User: The target is chloramphenicol phosphotransferase from Pseudomonadota.

Target sequence: MNGNVIILNGASSAGKTTLSRCLQSTFSEVYLVCSLDAFWNMTPYDIPAGSKNFPNMKLALAKSVKALAETGHNVIVDIVFCGEKTYREMTSELSQLNLTLVKVECSLEELEKRELARGNRKVGLASSQYESVHRGVLYDLTVNTEKYSPEQCAQAILDSMD

Starting minibinder: SKKEDKAYDKWDKLLDEFLKKPFNQENIDKLFQKVKKVADKYDVEKDFAKDFMEFAKFQARHHYRKLAKSKEEAELADELADIMLDEAVAFFD

Modelled complex:
């Protein structure tokens, strides 16, 4: 039996790590977490960008998640989509699996922190910038980690899979 | 493809130059403009520039964390790297 796959997509600071941990605690079955960060952390960081291994890391992640699911493991994928190409590659690789794609909205606190760190006076840009990671993506549900507790977000995801 | 490979080679040199400078918004914005000019020159799709900026995020985070002299500087490097990618996705959209 194939395992279930949950993809959490959202801006870098949207609270996906905390939500992943809460999902693991909420499900009665074991869920593994695969993150794009973990895949990049395997690199020796001094490889030139022109290396033929770049930009295969998102595809490597997708194929690894597929292999885990096909061997019966449930998987949570923690990722930031960098465009519609990523969405198409991920969904194409995982098309035969039970896939739940979750929009994770950025918290207001994180938006304010990012505007402060930039020193940007063009008020309101942060909100629209953080919507760009979602462009062209069709989701099964949306959660907001600012408005709802991680436990409430996790329960909403569990309920959507029934 | 050959045009994407050529763009990545140019982008790699731009990233090397960027990493020699302070990690701040001014230098991030300059990097975005230079990456865009290369993408335009080689007629490379915008999603490849976004893919490069994902690579650049992880390279910058690693590089500037190694340079950090305190926990606070390391945490700032993490935050700036996250901001850089989120802004890049919007800039190249």
């Amino acid at each position: 039996m194939n395992g279930n796959v949950i993809i959490l997509n959202g801006a870098s600071s949207a609270g996906k790590t905390t939500l992943s941990r809460c999902l693991q605690s909420t499900f009665s079955e074991v869920y593994l977490v695969c993150s794009l960060d973990a895949f990049w952390n395997m690199t020796p960081y001094d490889i030139p960008a022109g290396s033929k291994n770049f930009p295969n890391m998102k595809l490597a992640l997708a194929k690894s998640v597929k292999a885990l699911a096909e061997t019966g493991h449930n998987v949570i994928v923690d990722i930031v989509f960098c465009g519609e190409k990523t969405y198409r590659e991920m969904t194409s690789e995982l098309s035969q699996l039970n896939l739940t794609l979750v929009k994770v909205e950025c918290s207001l606190e994180e938006l304010e922190k990012r505007e402060l760190a930039r020193g940007n006076r063009k008020v309101g840009l942060a909100s629209s910038q953080y919507e760009s990671v979602h462009r062209g993506v069709l989701y099964d549900l949306t959660v907001n980690t600012e408005k709802y507790s991680p436990e409430q977000c996790a329960q909403a995801i569990l309920d959507s899979m029934d | 493809s050959k045009k994407e490979d050529k763009a990545y080679d140019k982008w790699d040199k731009l990233l090397d130059e960027f990493l020699k400078k302070p990690f701040n918004q001014e230098n991030i914005d300059k990097l975005f403009q230079k990456v865009k000019k290369v993408a335009d020159k080689y007629d490379v799709e915008k999603d490849f520039a976004k893919d490069f900026m994902e690579f650049a995020k992880f390279q910058a985070r690693h590089h500037y964390r190694k340079l950090a002299k305190s926990k606070e500087e390391a945490e700032l490097a993490d935050e700036l790297a996250d901001i850089m990618l989120d802004e890049a996705v919007a800039f190249f959209d």

Reply: All structures and binding effects here come from computation, not from measurement.

User: What do the binder replacements F55T, F58Y and E87A do together?

Reply: The predicted effect is strongly negative. In helix 3, binder F55 and F58 originally flank target W40, while E87 in helix 4 forms a salt bridge with target R118. Threonine offers less hydrophobic surface, tyrosine adds a hydroxyl and alanine cannot pair with a charge. Any of these could matter, since the variant has no reliable pose to inspect.

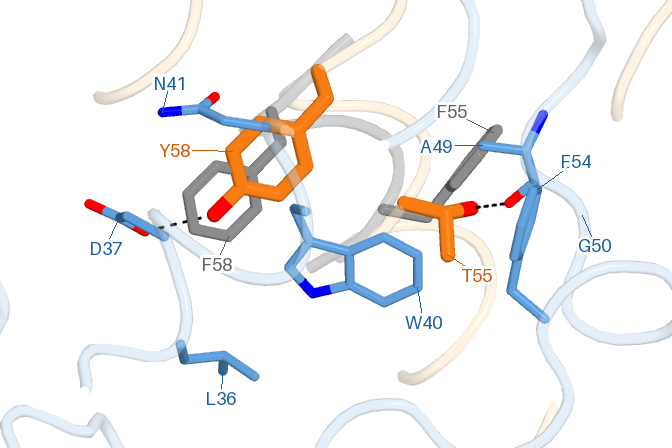
F55T and F58Y near target D37, W40 and F54, with old side chains gray, new ones orange and target residues blue. Each close-up shows one of several predicted models, with close polar atoms joined by dashes; a bond that most other predictions lack is treated as absent in the text.

User: How about D12Y, D82M and L85Q in the starting design?

Reply: The modelled interaction gets much weaker. Binder D12, in helix 1, had hydrogen-bonded to the backbone of target A49. In helix 4, D82 rested on target S12 and L85 grazed target V80 and C82. The larger tyrosine and methionine may fit poorly against these loops, but no dependable placement emerges.

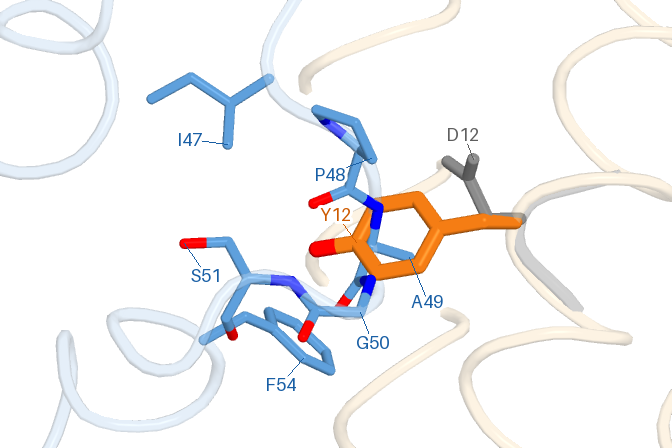
D12Y laid onto the earlier pose, near target A49, G50 and S51.

User: And Q59E, D82E and I83L?

Reply: These are predicted to destabilize the complex severely. Binder Q59 had hydrogen-bonded to the backbone of target Y45, D82 touched target S12, and I83 lay against target R114 and R118. The replacements look conservative, yet they alter charge, length and branching. With the binding mode uncertain, the contacts cannot explain the loss.

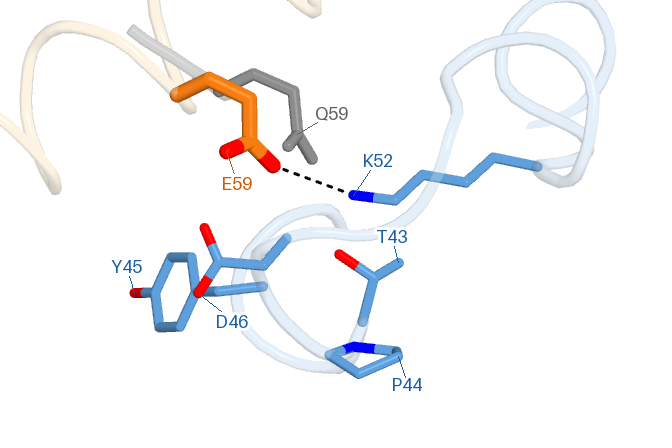
Q59E near target P44, Y45 and D46.

User: What happens with F48L, E54P and L85W?

Reply: This design is predicted to be highly deleterious. Binder F48 had no lasting target contact, but E54 lay against target L36 and W40 and paired with target K58. Proline could disrupt helix 3, and tryptophan could crowd the spot beside target V80. Both are inferences, as the binder finds no convincing position.

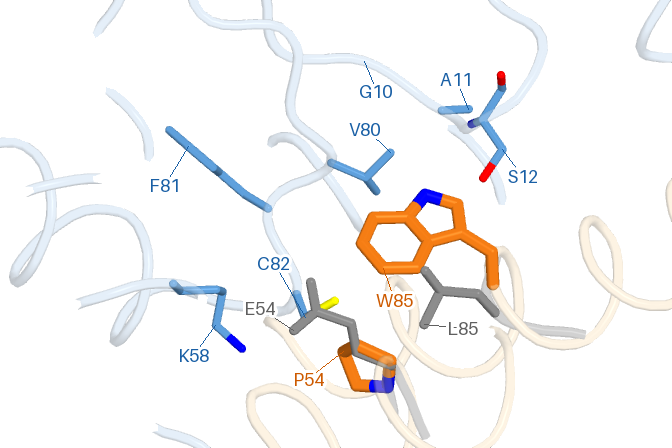
E54P and L85W laid onto the earlier pose, near target K58, V80 and C82.

User: What about E54Q, H62R and V89I?

Reply: The modelled interaction gets stronger. Binder R62 keeps the histidine's contact with target Y45 and adds hydrogen bonds to target N41 and the backbone of P44 and Y45, which suits a long hydrogen-bond donor. Binder Q54 gives up the salt bridge and settles against target C82, while I89 still touches target C82 and S132 but leaves V133. The arginine is a plausible contributor, though none is tested alone. All three carry forward as the current lead.

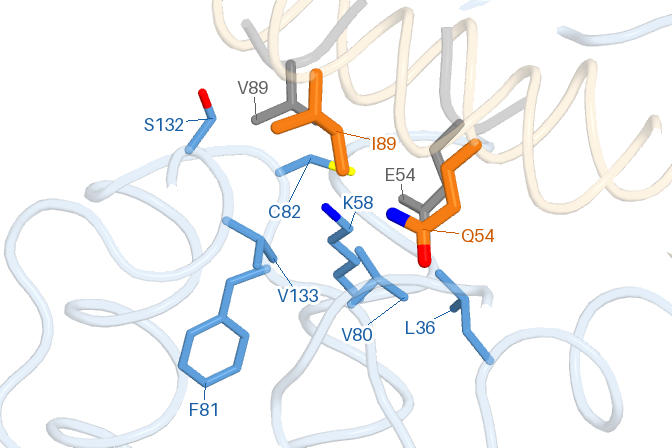
E54Q and V89I near target K58, C82, S132 and V133.

User: How does that lead respond to D12L, D47I and D82S?

Reply: The effect is predicted to be sharply negative. Binder D82 had hydrogen-bonded to target S12, whereas D12 only brushed target G50, and D47 only brushed target C82 and K85. Exposing hydrophobic side chains in place of aspartates may be costly, but the variant yields no trustworthy pose.

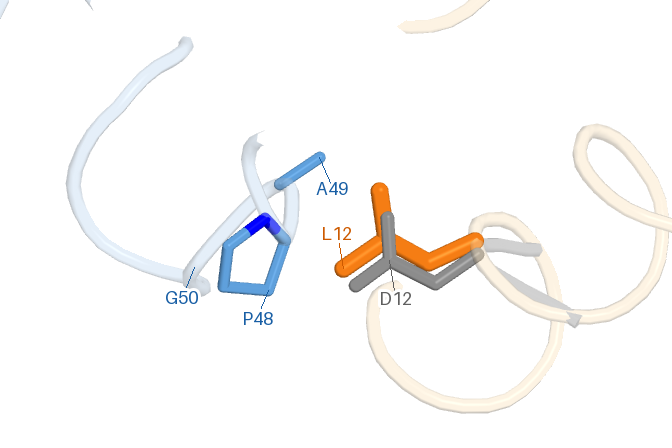
D12L laid onto the earlier pose, near target P48, A49 and G50.

User: What if it takes Q25Y, D51W and D86R?

Reply: The complex is predicted to be greatly destabilized. Binder Q25 had hydrogen-bonded to target R118, D51 paired with target K58, and D86 hydrogen-bonded to the backbone of target S12 and S13. Arginine cannot accept those backbone bonds and would bring positive charge near target R114. That is one possible cause, with no credible new pose to confirm it.

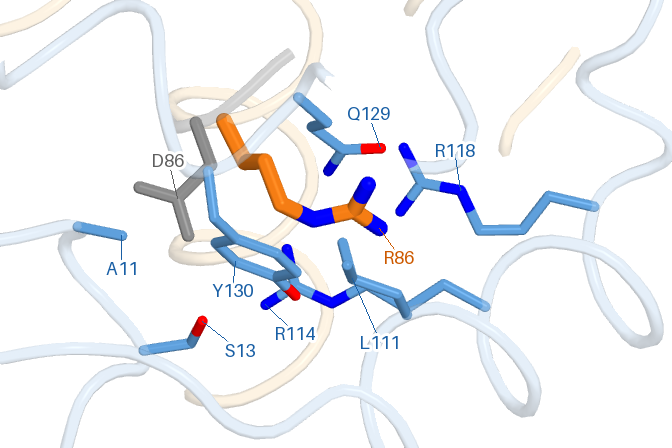
D86R laid onto the earlier pose, near target A11, S13 and R114.

User: And F48W with F55L?

Reply: The pair is predicted to be neutral. Binder W48 now reaches target P55, and L55 keeps the phenylalanine's contacts with target W40 and F54 while adding A49. Position 55 seems to need a sizeable hydrophobic group more than a ring, unless the tryptophan masks a loss. The current lead stays.

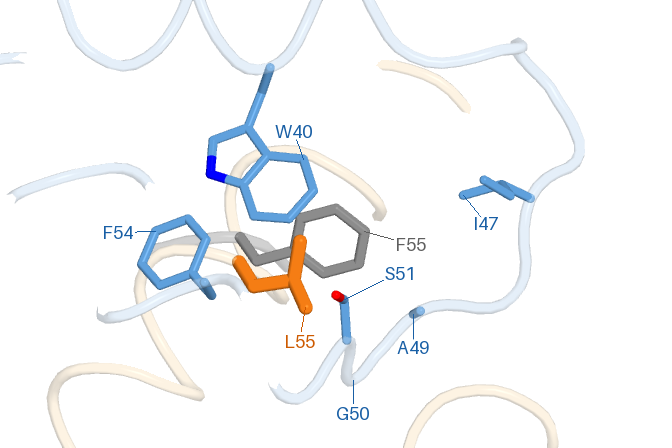
F55L near target W40, A49 and F54.

User: What comes of Q59V and L76T?

Reply: They are predicted to be beneficial, and both enter the current lead. Binder Q59 had only skimmed target Y45, whereas V59 sits against target W40, where a compact hydrophobic group plausibly fits well. Position 76 makes no persistent target contact either way, though an indirect role is possible. Elsewhere, binder D51 gains a salt bridge to target K85, and Q54 a hydrogen bond to target K58.

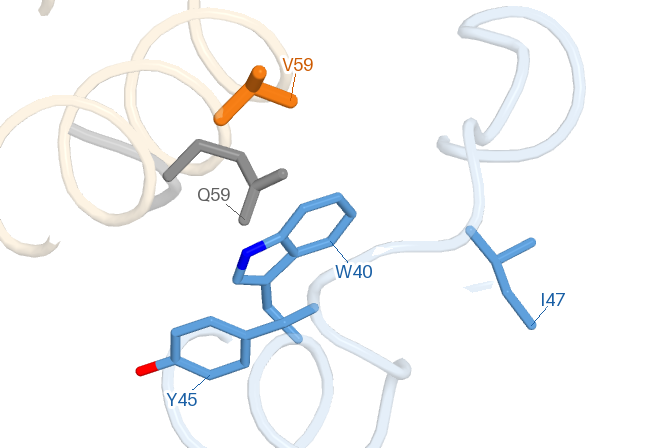
Q59V near target W40, Y45 and I47.

User: How do D43G, K50L and D82N fare on that lead?

Reply: The modelled interaction gets weaker, so the lead stands. Binder loop position 43 stays off the target, and L50 touches target C82 as the lysine did. Binder N82 remains against target S12 without the hydrogen bond. Binder F58 also loses target L36, D37 and F54 while gaining N41, so poorer hydrophobic packing may contribute.

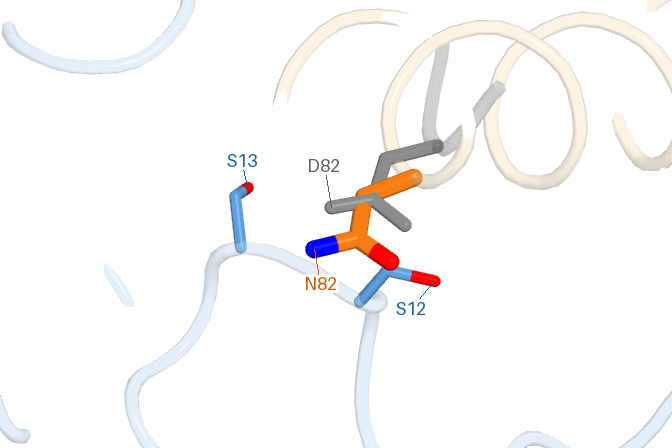
D82N beside target S12 and S13, in the design with D43G.

User: And Q33E alongside K50L and D82N?

Reply: Here the predicted effect is heavily negative. Binder position 33, in helix 2, has no stable target contact before or after, and L50 and N82 still touch target C82 and S12. The pose shifts, however: binder E87 gains a salt bridge to target R118, but D12 loses target S51 and D51 loses target K85. The contacts do not reveal what drives the shift.

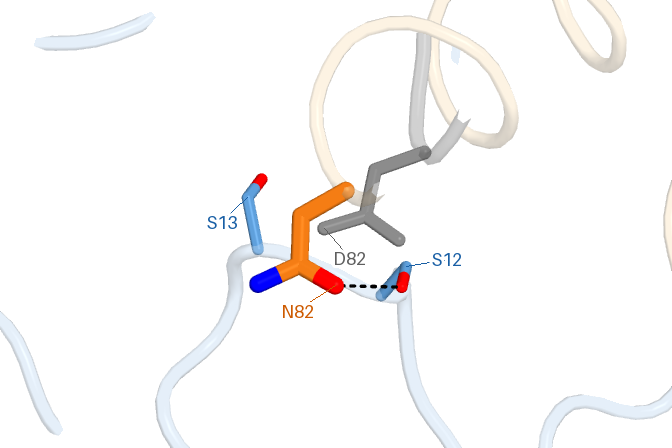
D82N beside target S12 and S13, in the design with Q33E.

User: What about W11F, K66R and D82N?

Reply: This combination is predicted to be deleterious. Binder N82 keeps a hydrogen bond to target S12, and position 11 remains away from the interface. Binder R66, despite retaining the positive charge, loses the lysine's salt bridge to target D46. Binder D12 and D51 also lose their links to target S51 and K85, so the cost may be spread across these polar contacts.

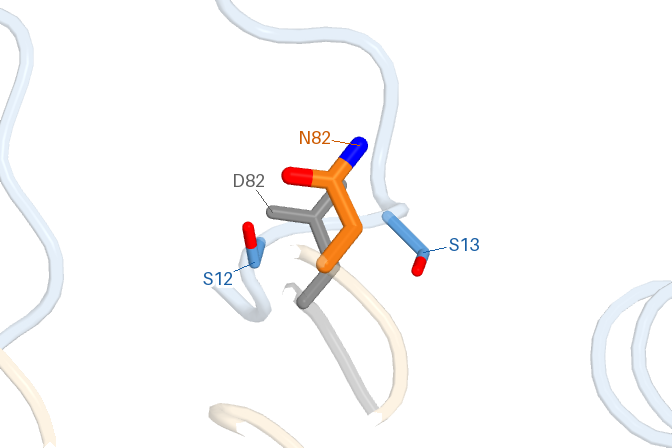
D82N beside target S12 and S13, in the design with W11F and K66R.

User: What do Y8R and F58L do?

Reply: The modelled interaction becomes far weaker. Binder Y8 had lain along target S51 and K52, and F58 nestled among target L36, D37, W40 and F54. The binder now adopts a different pose, with neither new residue holding on to the target. Arginine may be repelled by target K52, and leucine may be too small for its site, but their effects cannot be separated.

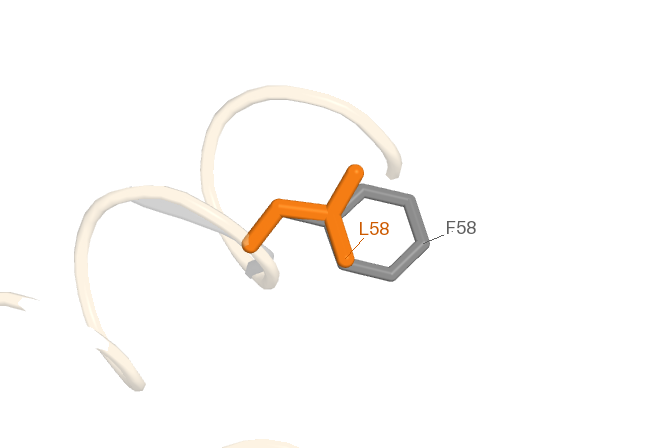
F58L with the old binder laid onto the new pose, and no target residue close enough to draw.

User: And K50L, K57Y and D82N?

Reply: These are predicted to stabilize the complex, and all three join the current lead. Binder L50 stays on target C82, and N82 hydrogen-bonds to target S12 through its own backbone. Binder Y57 gives up the lysine's salt bridge to target D37 and makes no regular target contact, while D5 gains target K52 and F55 gains target A49. Since K50L and D82N also appear in less favorable designs, the tyrosine may help indirectly, but the contacts leave the gain largely unexplained.

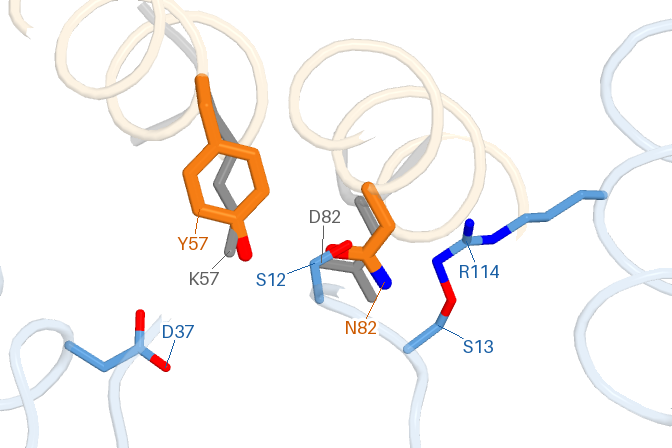
D82N and K57Y near target S12, S13, D37 and R114.

User: How do D5Q and D12N affect that lead?

Reply: Their predicted effect is markedly negative. Binder D5 had touched target K52, whereas Q5 only grazes target G50. Binder D12 had hydrogen-bonded to the side chain and backbone of target S51, but N12 bonds to the backbone of target A49 instead. Binder Y8 also loses target K52. Removing these negative charges plausibly loosens helix 1 from this lysine-bearing loop, so the lead is kept.

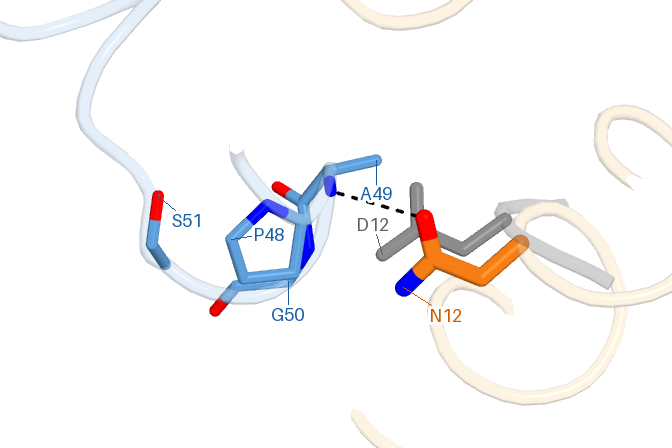
D12N near target A49, G50 and S51.

User: Which design is best overall, and what does this target want from a binder?

Reply: The best carries K50L, E54Q, K57Y, Q59V, H62R, L76T, D82N and V89I. Its modelled interaction is much stronger than the starting design's, and its interface is predicted with confidence.

Final sequence: SKKEDKAYDKWDKLLDEFLKKPFNQENIDKLFQKVKKVADKYDVEKDFALDFMQFAYFVARRHYRKLAKSKEEAETADELANIMLDEAIAFFD

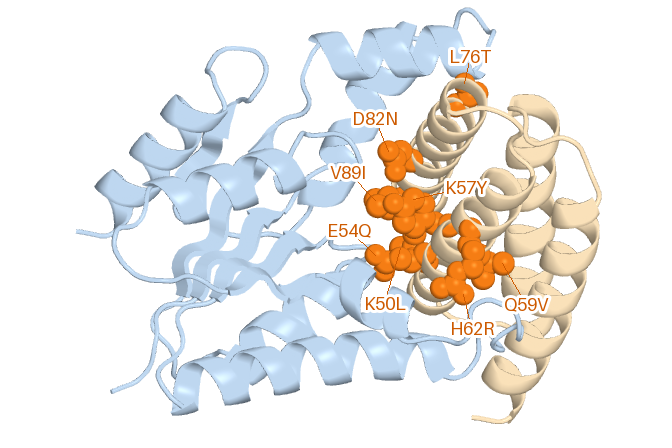
The whole final complex, with the target pale blue, the binder pale orange and side chains that differ from the start as orange spheres.

The predictions favor a hydrophobic face on helix 3 around target W40: phenylalanine at binder position 58, phenylalanine or possibly leucine at 55, and valine at 59. Polar residues border it, with binder Q54 and D51 at target K58, R61 at target D37, R62 donating hydrogen bonds around target P44, and K66 at target D46.

On helix 4, they favor binder D86 against target S12 and R114, E87 paired with target R118, and aspartate or asparagine at 82. Binder I83 supplies hydrophobic contact with target R114 and R118, as I89 does with target C82 and V133. On helix 1, they favor keeping binder D5, Y8 and D12 along target S51 and K52.

The predictions disfavor designs that remove the helix 1 aspartates, shrink binder F58, put proline in helix 3 or reverse the charge at binder position 86. Because every replacement comes in combination, these preferences for single positions remain inferences.